The target is the REDY-like protein HapK from Actinomycetes.

Target sequence: MAVSAINMFRLRPGVDAADFESFSAELDRPTCLQFDVVLDFNVYLVDDGDPAHPHVIEVMTVASWPEWEKVRDNASELRPVVSRFDELVEPGSVTTYLTRHSLLPQEI

Starting nanobody, numbered sequentially along the chain: QVQLVETGGGLVQPGGSLRLSCTASGFSSSSFAPTWYRQAPGKQRELVAVIFNYDGYTNYTDSVRGRFTISRDNTKNMVYLQMNSLKPEDTAVYYCNVAGSKSWGQGTQVTVSS

Predicted complex (target, then binder):
């Protein structure tokens, strides 16, 4: 069953949105999207100015969460992704919701 | 479609140096991060180094940190791996690629042996 993981997090002090966007565009998204289990991966920057809100929201849709976890934890291509993510993202700030797509019509 | 050609491999003594080069048709200046991988016989291919196009950030697998240097010449559309203080455990076929590509070149053999 496909799962859309919604990750929300804050960037470390001194890290700006351009640093994260560069990481996302050049390494994170292309590396993750090469795996068949990864169906989609989108990154949103939070621009509402509220200091209590996350800075980044990511939505990754995978065909199977357990299969994605195996890839994430074992593929050597993802080691520099994880390492760079940890350098940019404030520790303990990641909130993850594992969701499923609604079966009702969403187009209006 | 990226087409990749790795050159510069050879036989060297322990402690020696080699510089690997990657030429790519379809290698774009705005594309994904260039990478070097290696594969020793009987082992899985492993990432060696990555360089970001945006800001030049580099990272390395722990076993080569301080000995290998990835670099890019944007004017020549070339990516390099400078390999210093080579050890027998660095013996492998070395591949360049870009993040997210499943297309691999033939690689270049590096053999470190006395």
């Amino acid at each position: 069953m496909a799962v859309s993981a919604i990750n929300m997090f804050r960037l470390r002090p001194g890290v700006d949105a351009a640093d994260f966007e560069s990481f996302s565009a050049e390494l994170d998204r292309p590396t993750c999207l090469q795996f068949d289990v990864v169906l989609d991966f989108n990154v949103y920057l939070v621009d509402d100015g509220d200091p209590a809100h996350p800075h980044v929201i990511e939505v990754m849709t995978v065909a199977s969460w357990p299969e994605w976890e195996k890839v994430r934890d074992n593929a050597s291509e993802l080691r520099p992704v994880v390492s760079r993510f940890d350098e940019l993202v404030e520790p303990g700030s990641v909130t993850t919701y594992l969701t499923r797509h609604s079966l009702l019509p969403q187009e209006i | 479609q990226v087409q990749l050609v790795e050159t510069g491999g050879g036989l060297v003594q322990p402690g020696g140096s080699l510089r690997l080069s990657c030429t790519a048709s379809g290698f774009s200046s705005s594309s994904f991060a260039p990478t070097w991988y290696r594969q020793a016989p009987g082992k899985q291919r492993e990432l060696v180094a990555v360089i970001f196009n945006y800001d030049g950030y580099t990272n390395y697998t722990d076993s080569v940190r301080g000995r290998f240097t990835i670099s890019r010449d944007n004017t020549k559309n070339m990516v390099y791996l400078q390999m210093n203080s080579l050890k027998p455990e660095d013996t492998a076929v070395y591949y360049c690629n870009v993040a997210g590509s499943k297309s691999w070149g033939q690689g270049t053999q590096v053999t470190v042996s006395s």

All structures and effects on binding described here are computed, and none has been measured.

With Phe32Val/Asn53Glu, the nanobody becomes a poorer predicted binder. In the starting design, Phe32 of CDR1 rests against the target's Pro30, and Asn53 of CDR2 makes a backbone hydrogen bond with the target's Glu26. The variant has no reliably modelled binding position, so its contacts are unknown. A new carboxylate near Glu26 could be repelled, but the smaller side chain at 32 may also matter. The starting design remains the parent.

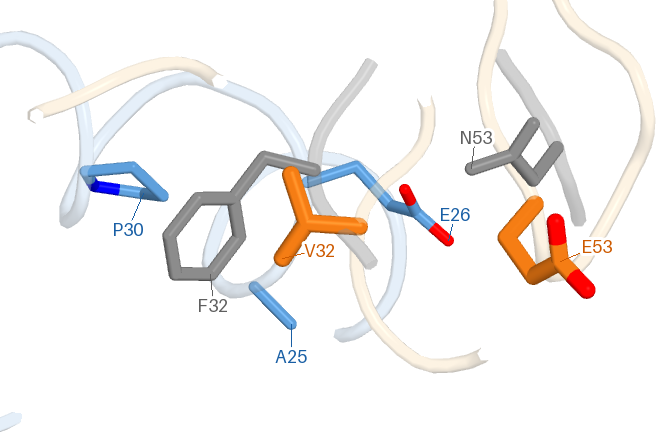
Phe32Val/Asn53Glu with target residues Ala25, Glu26 and Pro30, showing old side chains in gray, new ones in orange and the target's residues in blue. Only one of the repeated predictions is pictured each time, with dashes for its possible hydrogen bonds; only those that persist from model to model count as bonds in the text.

The CDR2 variant Phe52Leu/Tyr54Ser ranks far higher and becomes the parent. Leu52 keeps the contacts that phenylalanine made with the target's Phe23 and Leu27 and adds one with Glu26. Ser54 gives up tyrosine's packing against the target's Ala18 and Ser22, but retains the backbone hydrogen bond to Glu26 and forms a second bond to that residue. Elsewhere, framework Leu47 picks up the target's Ser76 and Glu77, the binder's Asp55 no longer lies close to the like-charged target Asp19, and Tyr57 loses its hydrogen bond to the target's Glu87. Two smaller side chains may let the loop settle better against the helix, though their contributions cannot be separated.

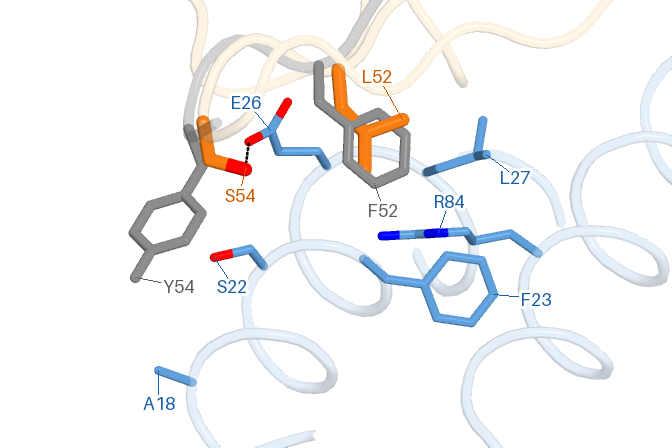
Phe52Leu/Tyr54Ser with target residues Ala18, Ser22, Phe23, Glu26, Leu27 and Arg84.

Asp55Val, also in CDR2, is predicted to be very harmful. In the parent, Asp55 forms a salt bridge with the target's Arg84. Valine has no charge to offer and lies against the target's Ser22 instead. The binder's Ser54 gains a hydrogen bond to Ser22, while Leu47 and Asn59 lose their packing against the target's Ser76 and Pro80, respectively. The ion pair seems to be worth much more than the contacts that replace it.

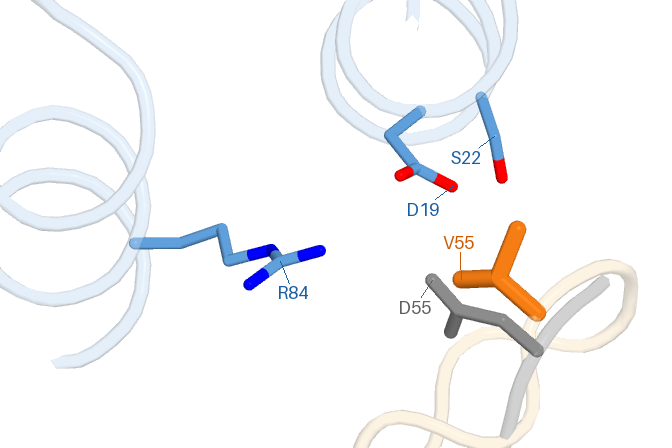
Asp55Val with target residues Asp19, Ser22 and Arg84.

Combining Ala33Arg/Leu52Met gives a much poorer predicted binder. Ala33 of CDR1 lies against the target's Glu26 in the parent, and their backbones share a hydrogen bond. No dependable complex emerges for the variant. Backbones that close probably leave little room for arginine, however attractive its charge might be to a glutamate. Methionine also changes the shape presented to the target's Phe23 and Leu27, so either mutation could be responsible.

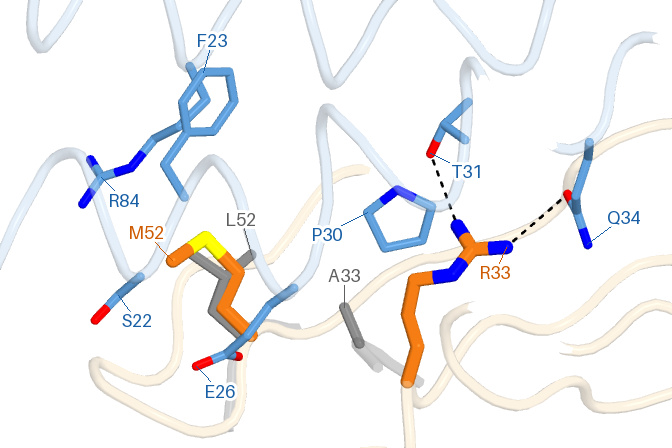
Ala33Arg/Leu52Met with target residues Ser22, Phe23, Glu26, Pro30, Thr31, Gln34 and Arg84.

Leu52Tyr/Asn59Pro ranks far below the parent. The parent's Asn59 touches the target's Pro80 and hydrogen-bonds to Ser83, while its Leu52 meets Phe23, Glu26 and Leu27. How the variant would sit is uncertain. Proline has no side-chain amide for the hydrogen bond and could distort the strand at the end of CDR2, and tyrosine brings a large ring and a hydroxyl to a largely nonpolar patch.

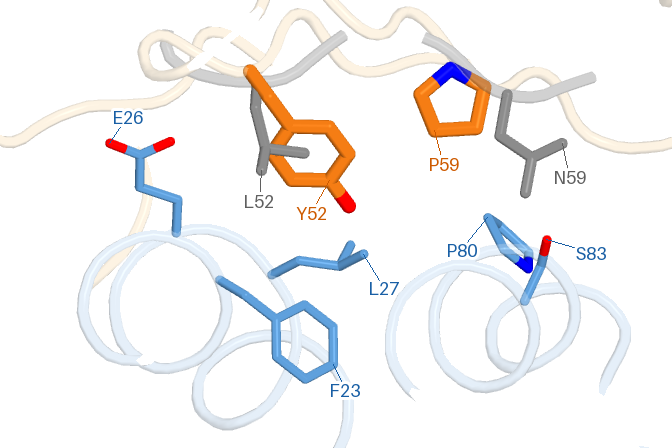
Leu52Tyr/Asn59Pro with target residues Phe23, Glu26, Leu27, Pro80 and Ser83.

In CDR3, Gly100Ser is predicted to do considerable harm. The glycine only grazes the target's Pro30, Thr31 and Gln34. Serine makes firmer contact with Pro30, but the neighboring binder residue Ala99 loses its packing against the target's Leu27. Even a small side chain may push the loop out of place here, or the backbone may need a conformation that glycine adopts most easily.

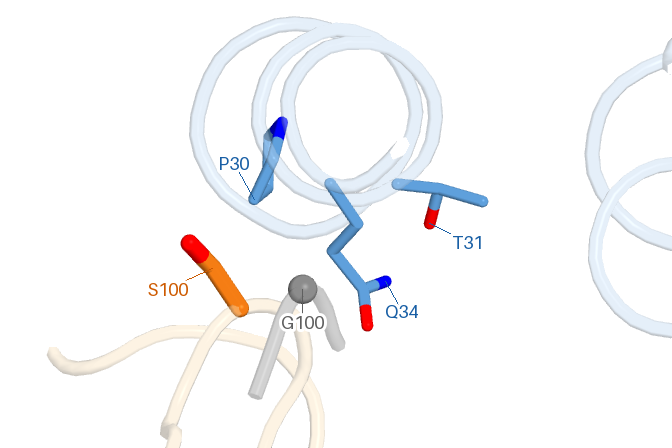
Gly100Ser with target residues Pro30, Thr31 and Gln34.

The variant Phe32Val/Leu52Lys is a far poorer predicted binder. It alters both the residue that meets the target's Pro30 and the one that meets Phe23 and Leu27, and it cannot be placed on the target with confidence. Burying a lysine's charge against those hydrophobic side chains would be costly. Val32 has now appeared in two lower-ranking variants, but always with another mutation, so its own effect is unresolved.

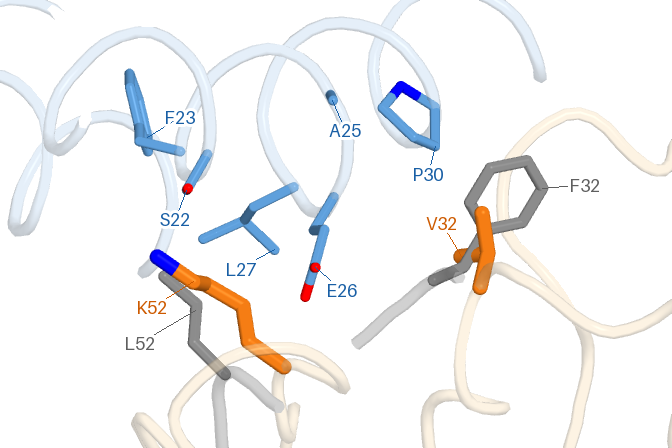
Phe32Val/Leu52Lys with target residues Ser22, Phe23, Ala25, Glu26, Leu27 and Pro30.

Ser101Thr ranks lower than the parent. Serine and threonine at this CDR3 position both make only glancing contact with the target's Gln34, so the contacts do not explain the result. Threonine branches at its beta carbon, which might alter the loop's preferred conformation.

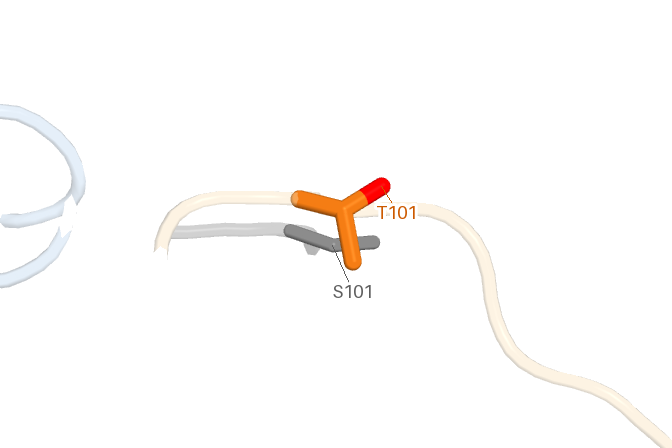
Ser101Thr, with no target residue close enough to be drawn.

For Ala99Arg, the predicted harm is large. The methyl group of Ala99, in CDR3, nestles against the target's Leu27 and Pro30. With arginine there, the modelled complex is no longer trustworthy. A long, charged side chain probably suits neither the available space nor its nonpolar character.

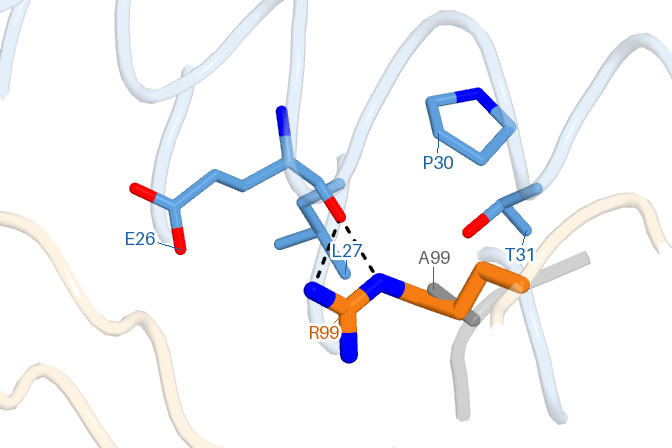
Ala99Arg with target residues Glu26, Leu27, Pro30 and Thr31.

Asn53Ser makes the nanobody a much poorer predicted binder. Serine preserves the backbone hydrogen bond to the target's Glu26, and the losses appear in other loops. The binder's Ala33 loses its backbone bond to Glu26, and both Phe32 and Ala99 come away from the target's Pro30. This suggests that the asparagine side chain helps hold the neighboring loops in position, a role that its own contact with the target would not reveal.

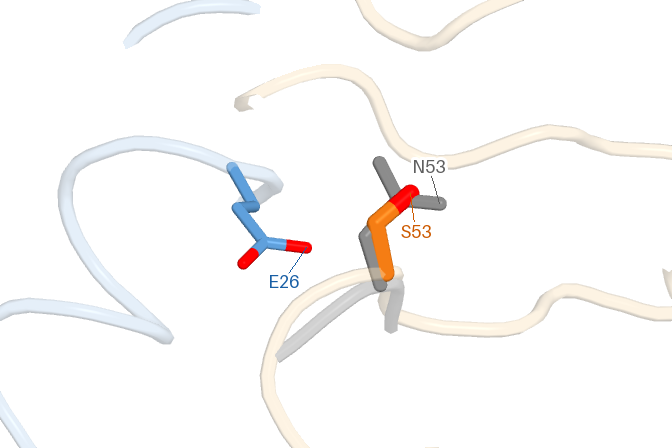
Asn53Ser with target residue Glu26.

With Asp55Tyr, the design ranks far lower. The mutation removes the carboxylate that pairs with the target's Arg84, and no convincing binding arrangement is found. An aromatic ring can stack against arginine, but here it appears to be no better a substitute for the negative charge than valine, and its bulk may add to the difficulty.

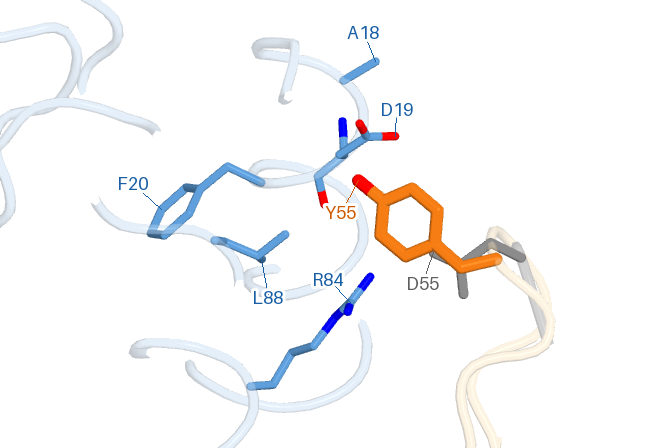
Asp55Tyr laid onto the parent's pose, with target residues Ala18, Asp19, Phe20, Arg84 and Leu88.

The CDR1 pair Ser30Asn/Phe32Asn is predicted to be helpful, and this variant becomes the parent. Binder position 30 has no consistent contact with the target as either serine or asparagine. Asn32 lies against the target's Pro30 as phenylalanine did, so that contact does not require an aromatic ring, while the binder's Ala99 loses its own contact with the proline. These changes do not account for the gain. A polar residue may suit a partly exposed site, or either asparagine may favor a useful loop shape.

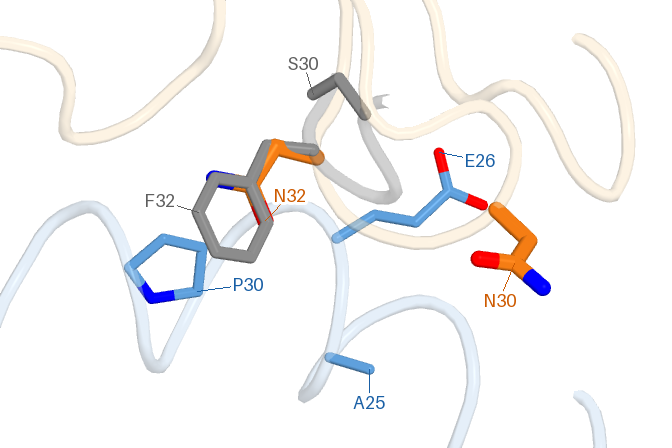
Ser30Asn/Phe32Asn with target residues Ala25, Glu26 and Pro30.

Leu52Thr/Gly100Ser yields a far poorer predicted binder. Its position on the target is too uncertain to read contacts from. Threonine is shorter and more polar than leucine and may cover the target's Phe23 and Leu27 less well. However, Gly100Ser alone was very harmful in an earlier parent and could be enough to explain the result.

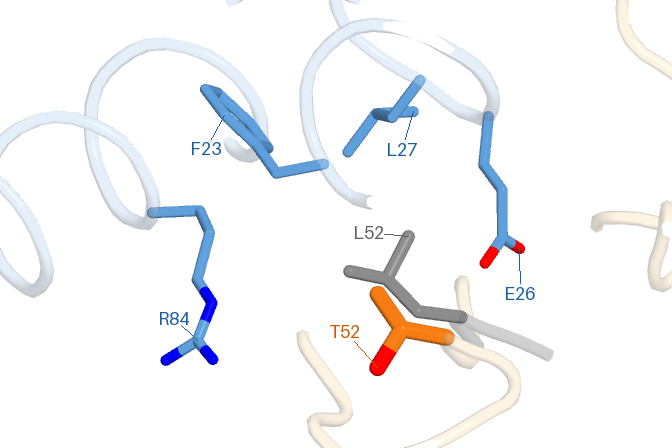
Leu52Thr laid onto the parent's pose, with target residues Phe23, Glu26, Leu27 and Arg84.

The double variant Leu52Phe/Tyr57Phe ranks much lower. Phe52 still meets the target's Phe23 and Leu27, but trades leucine's contact with Glu26 for one with Arg84. Phe57, in CDR2, keeps tyrosine's packing against Arg84 and also touches the target's Glu87, although it has no polar group to offer the carboxylate. The contacts give no clear reason for so large a drop. Crowding by the ring at 52 and loss of the hydroxyl at 57 are both possible causes.

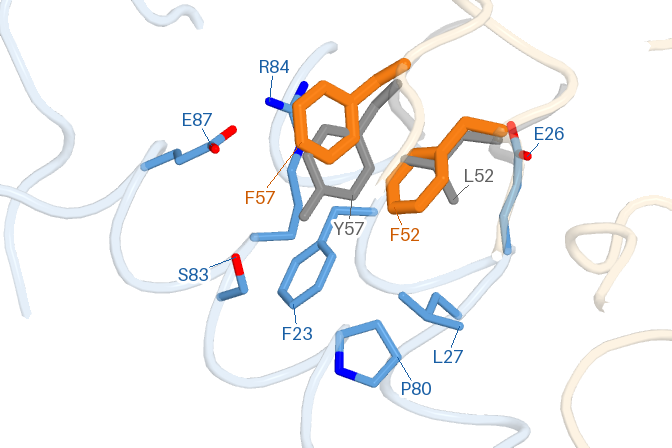
Leu52Phe/Tyr57Phe with target residues Phe23, Glu26, Leu27, Pro80, Ser83, Arg84 and Glu87.

Tyr57Trp produces a better predicted binder and is carried forward as the parent. Where tyrosine lay against the target's Arg84 alone, tryptophan spans Pro80, Arg84 and Glu87 and forms a hydrogen bond to Glu87. These residues occupy successive turns on one face of a helix. The indole probably suits them because it combines a broad, flat surface for the proline and arginine with an NH donor for the glutamate. As the only mutation, it can take the credit.

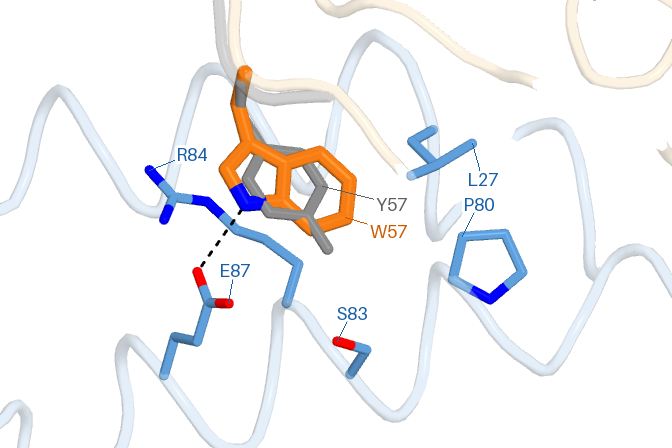
Tyr57Trp with target residues Leu27, Pro80, Ser83, Arg84 and Glu87.

Ser101Leu is predicted to be harmless but brings no gain, so the parent keeps its serine. Leucine, like serine, merely brushes the target's Gln34. Its tolerance suggests that size alone was not the trouble with threonine, and is consistent with a sensitivity to branching next to the backbone.

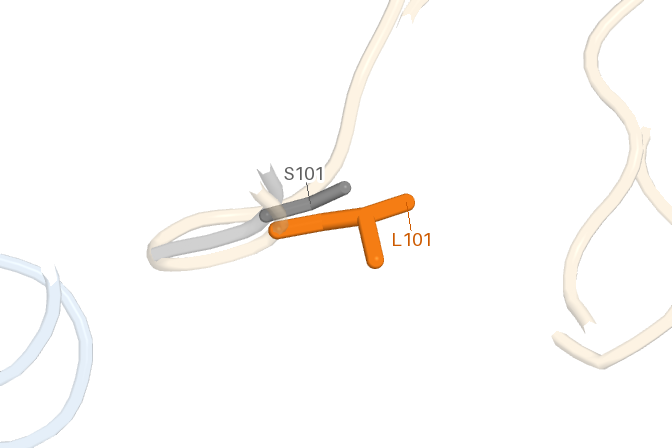
Ser101Leu, with no target residue close enough to be drawn.

Ala33Asn/Gly100Phe falls far below the parent in rank. In this parent, Ala33 makes its backbone hydrogen bond with the target's Glu26 and lies against Leu27, while Gly100 skims Pro30, Thr31 and Gln34. The variant has no well-defined placement. Both mutations add bulk where the binder's backbone passes near the target, and either could prevent a close approach. The large effect of serine at 100 makes phenylalanine there a likely contributor.

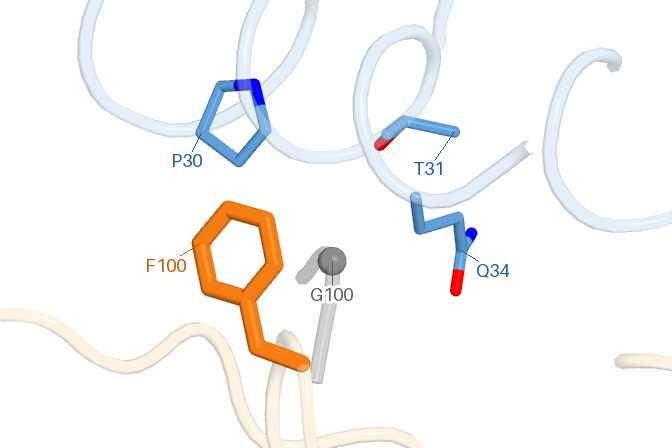
Gly100Phe with target residues Pro30, Thr31 and Gln34.

Together, Leu52Phe/Asp55Asn are predicted to be harmful. Leu52 touches the target's Glu26 and Leu27 in the parent, and phenylalanine extends this to Phe23 and Arg84. Asn55, nearly the shape of aspartate but neutral, loses the salt bridge and stays only in faint contact with the target's Asp19 and Arg84. The binder's Trp57 also loses its contact with the target's Pro80. The missing charge fits the other results at 55, although the ring at 52 may share the cost.

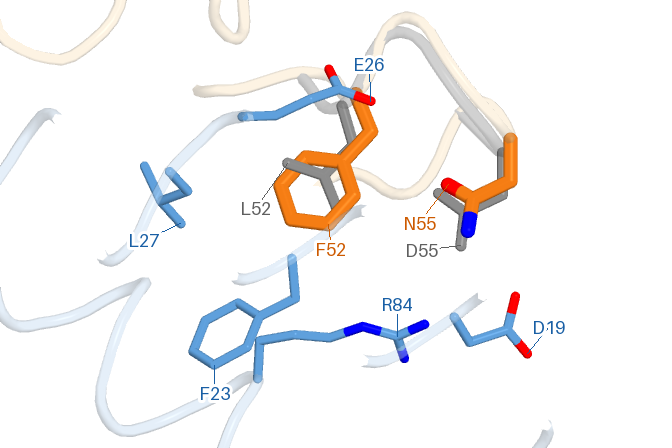
Leu52Phe/Asp55Asn with target residues Asp19, Phe23, Glu26, Leu27 and Arg84.

The variant Ala33Phe/Asp55Thr is a much poorer predicted binder. Phe33 makes no persistent contact with the target, forfeiting alanine's backbone bond to Glu26 and its packing against Leu27. Thr55 exchanges the salt bridge with Arg84 for light contact with the target's Asp19 and Ser22. As with valine at 55, the binder's Ser54 gains a hydrogen bond to Ser22 and Asn59 leaves the target's Pro80; here Asn32 also leaves the target's Pro30. The binder appears to shift when two of its anchors are disturbed together.

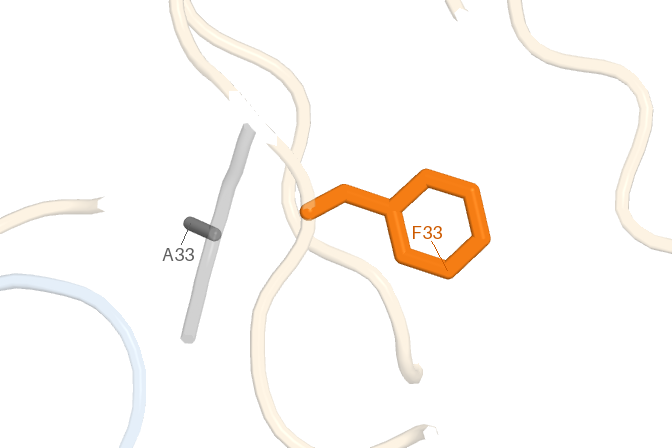
Ala33Phe, with the parent laid onto the variant's pose and no target residue close enough to be drawn.

The best design overall carries Ser30Asn/Phe32Asn/Phe52Leu/Tyr54Ser/Tyr57Trp. It ranks far higher than the starting nanobody, and its interface is predicted with confidence.

Final sequence: QVQLVETGGGLVQPGGSLRLSCTASGFSSNSNAPTWYRQAPGKQRELVAVILNSDGWTNYTDSVRGRFTISRDNTKNMVYLQMNSLKPEDTAVYYCNVAGSKSWGQGTQVTVSS

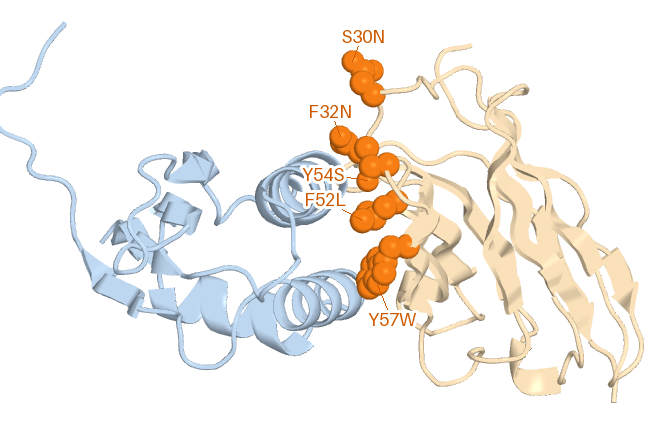
The whole final complex, with the target in pale blue, the binder in pale orange and the side chains that differ from the start as orange spheres.

The predictions favor a binder that fits closely against two helical stretches of HapK. On the stretch bearing the target's Glu26, Leu27 and Pro30, compact side chains do best. The binder's Ala33, Asn53 and Ser54 supply hydrogen bonds to Glu26, largely through the backbone, while Ala33, Leu52 and Ala99 cover Leu27, and Asn32 and Ala99 meet Pro30. Single mutations support keeping asparagine at binder position 53, alanine at 99 and glycine at 100. Alanine at 33, a medium-sized aliphatic residue at 52, a small hydrogen-bonding residue at 54 and asparagines at 30 and 32 are also favored, although these positions were only changed in pairs.

On the stretch from the target's Ser76 to Glu87, the predictions favor a negative charge at binder position 55 for Arg84, and a broad aromatic hydrogen-bond donor, tryptophan, at 57. The binder's Asn59 adds a hydrogen bond to Ser83. The modelled interface extends through the binder's Tyr37, Leu47 and Val50, which cover the target's Ser76, Glu77 and Pro80, and through salt bridges from the binder's Asp62 and Lys102 to the target's Arg79 and Asp36, respectively, though none of these five binder residues was varied.

The changes to avoid, by these predictions, are added bulk at binder positions 33, 99 and 100, loss of the charge at 55, replacement of Asn53, departures from leucine at 52 and threonine at 101. An extra contact is not favored in itself when it comes at the expense of the hydrogen bonds to the target's Glu26, the packing on Leu27 or the salt bridge to Arg84.